Exploring a minibinder for a YlxP-like protein

The starting design is a helical minibinder of 79 residues that lays its first and third helices against a YlxP-like protein from Chloroflexota. The surface it covers consists mostly of beta strands, with some loop residues and a little of one helix.

The target sequence: MLATLTIHLHLPVCSSLKEKRGRIKPLISRLHREFNISVAEMDLQDKWDEAIITCAMIGNDHAFLQSALQNVAKWVEANWSDGDVWDSKIETIA

The starting binder: STFAVRVLEAYLDQVANRFAALPASEEAKRRFDRLYGRAAGYIQRMDEIGDPEDERYRRYLNRAVEVLYRMNQTVDASQ

In silico complex, binder last:
């Protein structure tokens, strides 16, 4: 099974792509260290004040994957201070 | 490219990076390289089809996921 968590982020008072990268790259690095997941910026690369990131997990237990990705979403809301979470969505796509 | 293709491409890159950072035997490296080639090939076939509702696309998606699962096990065994 392949499950994804897609997170829509807002970066208040962000005025350049360089500044955006300085906020998003550390978040991605922390997610890699804190969780056994794949994570990448998937959309809105040209926008300074928004980002779409997608985390992915592969496993054989649907309930475990759902719970693990819910924990990732909660962790981002609790531990990332360089912006806001506007929305998140968990899907099983295979 | 579709969402699933982009997710799988990112996943493949990241599992390969994790493996490359680990000490591994030449046998483990060769096995990982074969798995990488298979996953990349299935993802490429998905991208060529381009339609998530196509039965062949769904078969290649499932095969790519199975190969990536085995690649994760190889990374975990190398830690």
């Amino acid at each position: 099974m392949l499950a994804t968590l897609t997170i829509h982020l807002h970066l208040p008072v962000c005025s350049s792509l360089k500044e955006k990268r300085g906020r998003i790259k550390p978040l991605i690095s922390r997610l890699h260290r804190e969780f056994n997941i794949s994570v990448a910026e998937m959309d809105l690369q040209d926008k300074w004040d928004e980002a779409i990131i997608t985390c992915a997990m592969i496993g054989n237990d649907h309930a475990f994957l759902q719970s693990a990705l819910q924990n990732v979403a909660k962790w981002v809301e609790a531990n990332w201070s360089d912006g806001d979470v506007w929305d998140s969505k968990i899907e099983t796509i295979a | 490219s579709t969402f699933a293709v982009r997710v799988l491409e990112a996943y493949l890159d990241q599992v390969a990076n994790r493996f490359a950072a680990l000490p591994a035997s030449e046998e483990a490296k060769r096995r990982f390289d074969r798995l990488y080639g298979r996953a990349a090939g299935y993802i490429q076939r998905m991208d060529e089809i381009g339609d998530p509702e196509d039965e062949r696309y769904r078969r290649y998606l499932n095969r790519a996921v199975e190969v990536l699962y085995r690649m994760n096990q190889t990374v975990d065994a190398s830690q």

Every structure and outcome described here is a model's prediction, not a laboratory measurement.

Along the binder's first helix, Phe3 rests on the target's Thr4, Met42, Thr54 and Ile93, while Arg6 lies against target Met42 and hydrogen bonds to its backbone. Binder Val7 and Leu8 cover target Leu2, and Tyr11 spreads over the target's Ser38, Ala56, Met57 and Ile58. Farther along, binder Gln14 and Arg18 form hydrogen bonds with the target's stretch from Asn36 to Val39. The third helix contributes Leu61 against target Ala94, along with Val65, Leu68 and Tyr69 around target Ile58. Each mutation below is made in the binder, on the best design so far, called the current lead.

The first mutant changes leucine 61 to glutamate and aspartate 76 to proline, and predicted binding is reduced. Glu61 touches target Ile93 as well as Ala94, but binder Val7 and Leu8 lose target Leu2, and binder Leu68 loses target Ile58. Position 76 has no lasting contact in either form. A charge beside nonpolar residues could be costly, as could a proline in a helix, and this mutant cannot separate them.

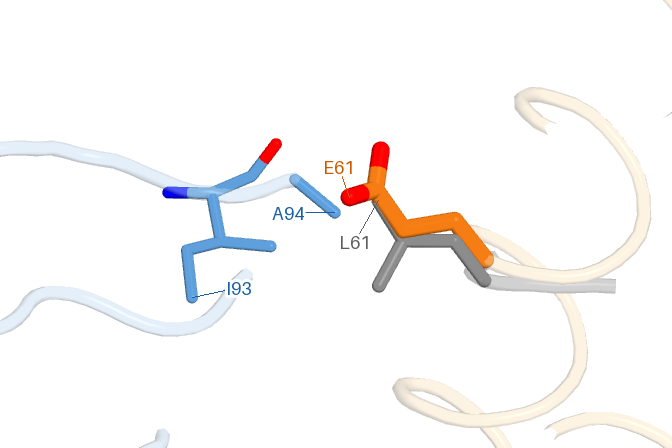
Leucine 61 to glutamate beside target Ile93 and Ala94, with the old side chain in gray, the new one in orange and target residues in blue. Throughout, dashed lines are the polar contacts of just the one model drawn; some don't hold up in repeat predictions, and the text doesn't count them.

Changing alanine 10 to tyrosine sends computed binding sharply down. The alanine only grazes the target's Ser38 and Ala40, and with tyrosine the binder can no longer be placed reliably. There is probably too little room here for a large ring.

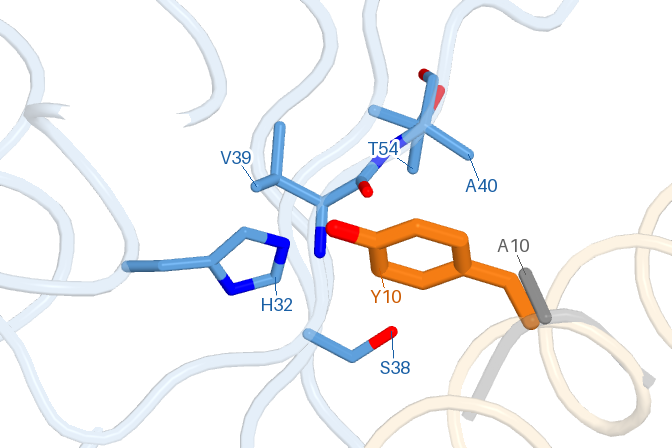
Alanine 10 to tyrosine, overlaid on the earlier design's pose, with target His32, Ser38, Val39, Ala40 and Thr54.

Tyrosine 11 to glycine is predicted to weaken binding greatly. The ring that covers target Ser38, Ala56, Met57 and Ile58 is gone, and no convincing bound arrangement emerges. Glycine likely leaves a hole in the interface and may also loosen the helix.

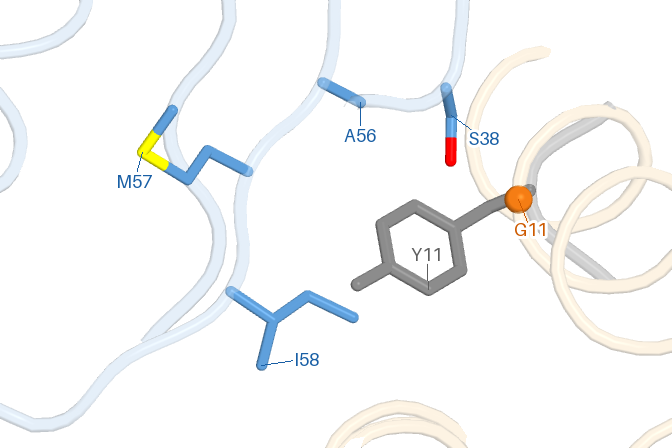
Tyrosine 11 to glycine, with target Ser38, Ala56, Met57 and Ile58.

With arginine 63 to aspartate, predicted binding is improved. Neither side chain at this third-helix position stays in touch with the target, so contacts do not explain the gain, though reversing the charge might act indirectly. This mutant becomes the current lead, and Asp63 is carried forward.

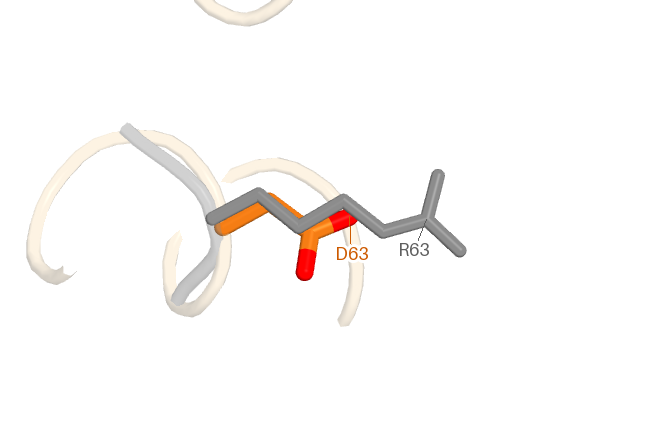
Arginine 63 to aspartate, with no target residue near enough to draw.

The next mutant pairs phenylalanine 3 to glutamine with arginine 6 to tyrosine, and computed binding drops steeply. Gln3 makes a hydrogen bond to target Thr6 but gives up the ring's packing on Thr4, Met42, Thr54 and Ile93. Binder Tyr6 still leans on target Met42, without arginine's bond to the backbone. Either loss, or both, could be responsible.

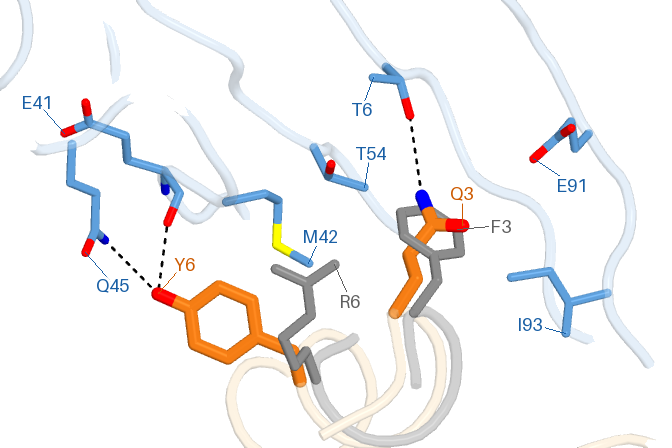
Phenylalanine 3 to glutamine and arginine 6 to tyrosine, among target residues including Thr6, Met42, Thr54 and Ile93.

Leucine 61 to tryptophan reduces predicted binding. In the current lead, the leucine touches target Ile93 and Ala94, and tryptophan extends that reach to Leu2. However, binder Phe3, Leu8 and Tyr11 lose their respective contacts with target Thr4, Leu2 and Met57. The bulky ring seems to gain its contact at the first helix's expense.

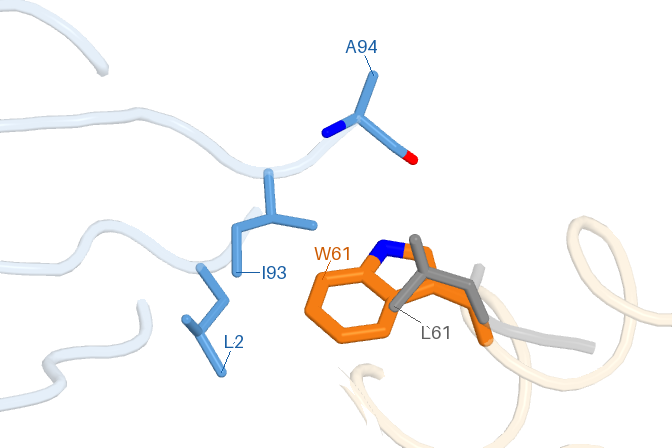
Leucine 61 to tryptophan, with target Leu2, Ile93 and Ala94.

When valine 7 changes to lysine, predicted binding is greatly reduced. Valine sits against the target's Leu2 and Thr4, whereas the lysine mutant has no dependable position on the target. A long, charged side chain probably fits poorly in a space suited to a compact, nonpolar one.

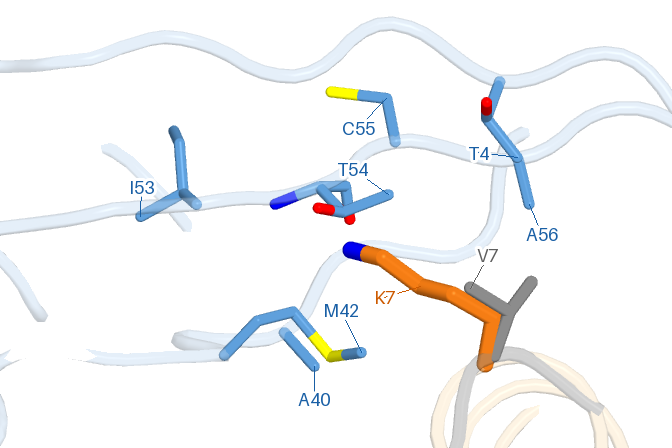
Valine 7 to lysine, overlaid on the earlier design's pose, near target residues including Thr4, Ala40, Met42, Thr54 and Ala56.

Computed binding goes down with asparagine 62 to glutamate. The asparagine, on the third helix, just brushes target Ala94, and glutamate keeps no regular contact. So small a difference leaves the result largely unexplained.

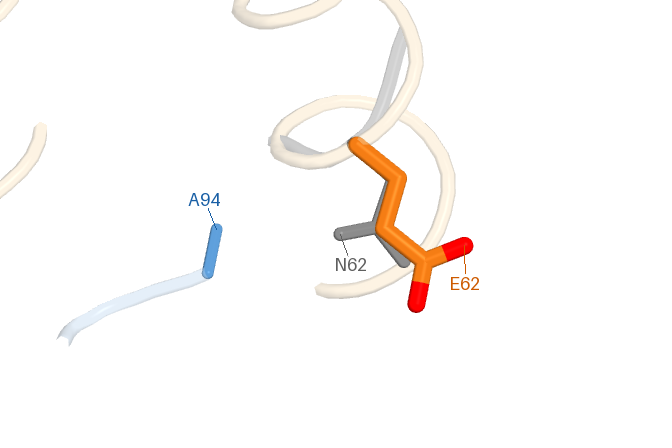
Asparagine 62 to glutamate, with target Ala94.

Together, leucine 61 to phenylalanine and leucine 68 to valine are predicted to weaken binding. Phe61 adds target Leu2 to its contacts, and Val68 still reaches target Ile58. Binder Tyr11 gains a hydrogen bond to the backbone of that isoleucine, but Phe3 loses target Met42 and Val65 loses target Met1 and Leu2. As with tryptophan, a ring at position 61 may disturb nearby packing, although the valine could share the blame.

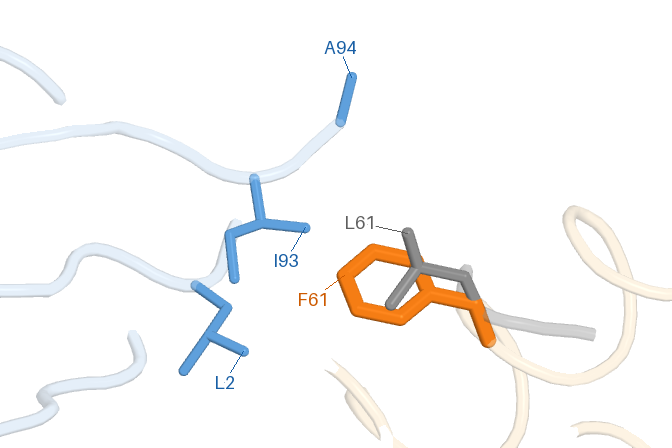
Leucine 61 to phenylalanine, with target Leu2, Ile93 and Ala94.

Arginine 58 to glutamine leaves predicted binding essentially unchanged. This position on the binder's third helix has no persistent contact with the target before or after, which fits a neutral result. The mutation is not kept.

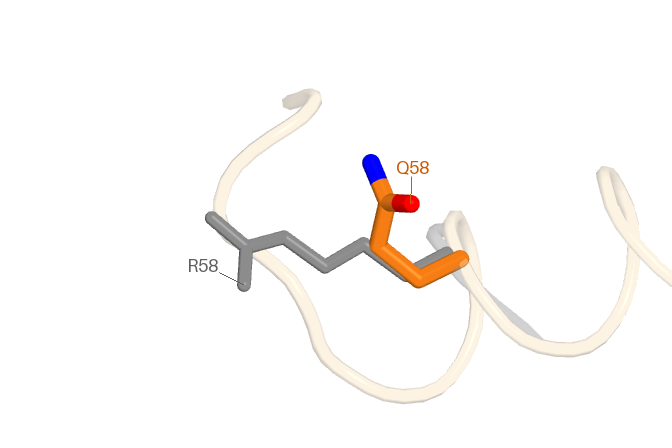
Arginine 58 to glutamine, with no target residue close enough to show.

With tyrosine 11 to serine, computed binding goes down. Serine hydrogen bonds to target Ser38 but leaves Ala56, Met57 and Ile58 without the ring's cover. Binder Gln14 also trades its bonds to target Ser38 and Val39 for one to Asn36. The setback is milder than with glycine, yet both suggest that the ring's broad packing is hard to replace.

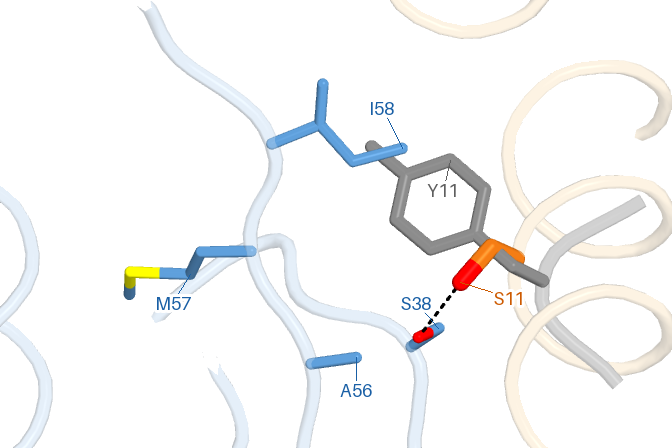
Tyrosine 11 to serine, with target Ser38, Ala56, Met57 and Ile58.

A mutant combining alanine 10 to leucine and tyrosine 69 to asparagine has reduced predicted binding. Leu10 presses on target Ser38, Val39 and Ala40, while Asn69 keeps target Ile58 but loses Gly59. Binder Phe3 and Gln14 lose their packing on target Met42 and His32, and Arg18 no longer bonds to target Asn36. Crowding at position 10 would fit the earlier tyrosine result there, but removing the ring at 69 may matter too.

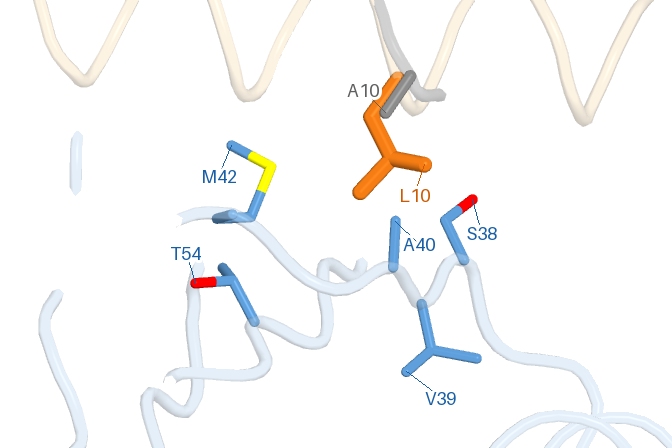
Alanine 10 to leucine, with target Ser38, Val39, Ala40, Met42 and Thr54.

Leucine 61 to isoleucine plus leucine 68 to phenylalanine lowers computed binding. Ile61 retains target Ile93 and Ala94, but Phe68 only skims target Leu2 and Ile58, where leucine rests firmly on the latter. Despite some new contacts elsewhere, binder Val7 and Leu8 come off target Leu2, and Tyr11 comes off target Met57. Both replacements are hydrophobic, so shape appears to matter at one or both sites.

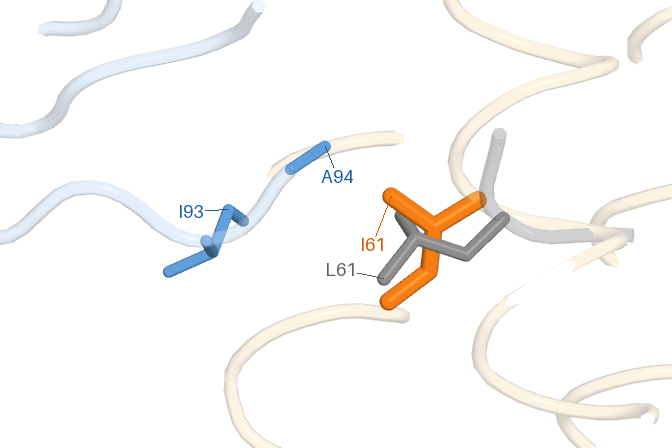
Leucine 61 to isoleucine, with target Ile93 and Ala94.

Glutamine 14 to tryptophan is predicted to strengthen binding. Glutamine touches the target's His32 and Ser38, with hydrogen bonds to Ser38 and the Val39 backbone. Tryptophan lies across target His32, Asn36, Ile37 and Ser38, bonding instead to His32 and the Ile37 backbone. Its broad ring with an NH donor plausibly suits this partly polar patch by covering more surface while still hydrogen bonding. Trp14 joins Asp63 in the current lead.

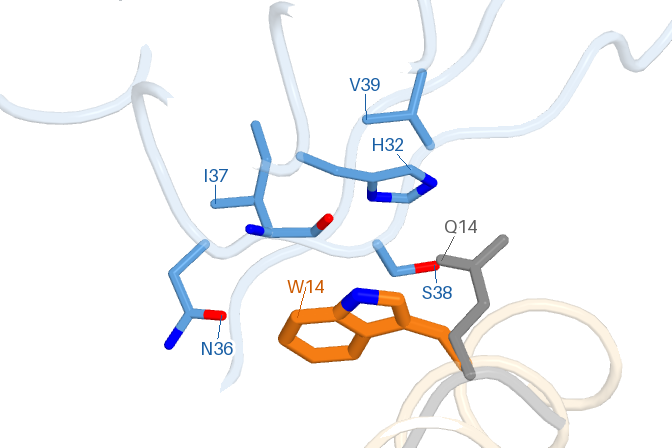
Glutamine 14 to tryptophan, with target His32, Asn36, Ile37, Ser38 and Val39.

After phenylalanine 3 to tyrosine and tryptophan 14 to tyrosine, predicted binding is about the same. Tyr3 preserves the ring's packing and adds hydrogen bonds to target Thr4 and Thr6. Tyr14 covers much of tryptophan's patch, bonding to target Asn36 and the Ile37 backbone, while binder Val65 loses target Ile58. Both swaps may be tolerated, or a gain may offset a loss. The current lead keeps Phe3 and Trp14.

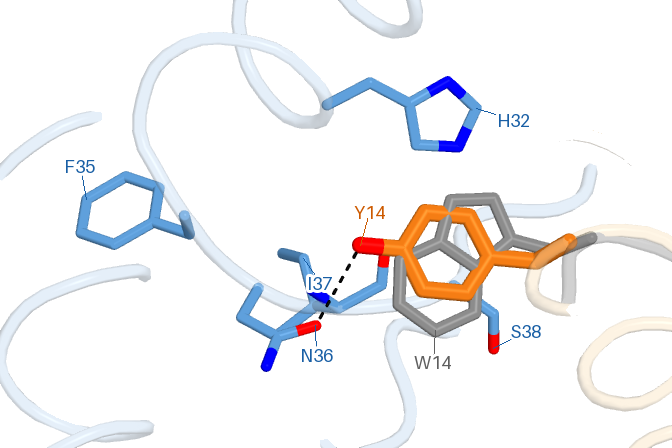
Tryptophan 14 to tyrosine, with target His32, Phe35, Asn36, Ile37 and Ser38.

With arginine 38 to glutamine and valine 67 to alanine, computed binding goes up. These positions, on the binder's second and third helices, make no sustained contact with the target in either version. Contacts therefore offer no explanation, and neither mutation can be credited alone. Both are carried forward.

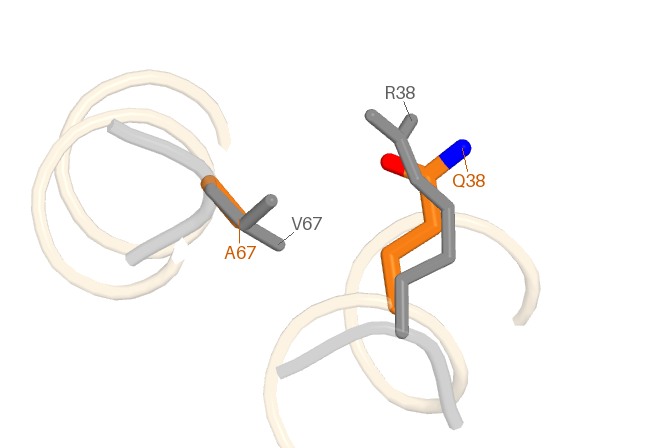
Arginine 38 to glutamine and valine 67 to alanine, with no target residue within drawing range.

That mutant is the best design overall, combining glutamine 14 to tryptophan, arginine 38 to glutamine, arginine 63 to aspartate and valine 67 to alanine. Its predicted binding is greatly improved over the start, and its interface is modelled with confidence.

The final binder: STFAVRVLEAYLDWVANRFAALPASEEAKRRFDRLYGQAAGYIQRMDEIGDPEDERYRRYLNDAVEALYRMNQTVDASQ

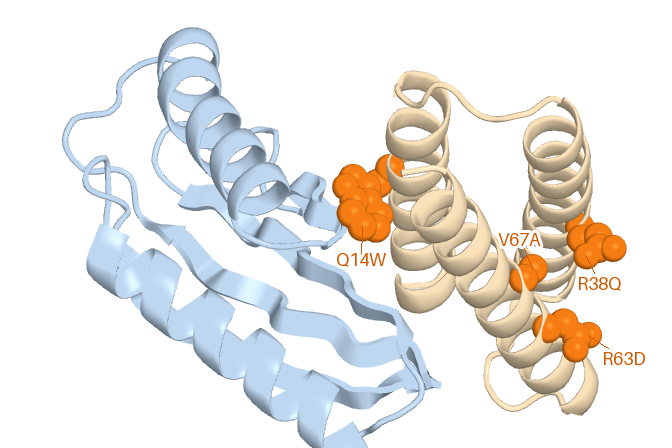
The whole final complex, with the target in pale blue, the binder in pale orange and side chains that differ from the start as orange spheres.

Against this target, the predictions favor a row of aromatic side chains on the binder's first helix. Position 3 suits phenylalanine, and perhaps tyrosine, near target Met42, Thr54 and Ile93. Position 11 suits tyrosine over target Ala56 to Ile58. Position 14 suits a ring that can also hydrogen bond near target His32 and Ile37, with tryptophan the best supported. Between them, the favored design keeps Arg6 for its bond to the target backbone, nonpolar Val7 and Leu8, and a small Ala10, with Arg18 beyond them bonding to target Asn36.

On the third helix, the predictions favor keeping Leu61 against target Ile93 and Ala94, and Val65, Leu68 and Tyr69 around target Ile58. Away from the interface, they favor binder Asp63 and the pairing of Gln38 with Ala67, for reasons the contacts do not reveal. They argue against lysine at binder position 7, bulk at 10, a small residue at 11, tryptophan at 61, glutamate at 62, and giving up the ring at 3 together with Arg6. A new contact is best judged alongside those it displaces, since several mutants that gain one locally have weaker predicted binding overall.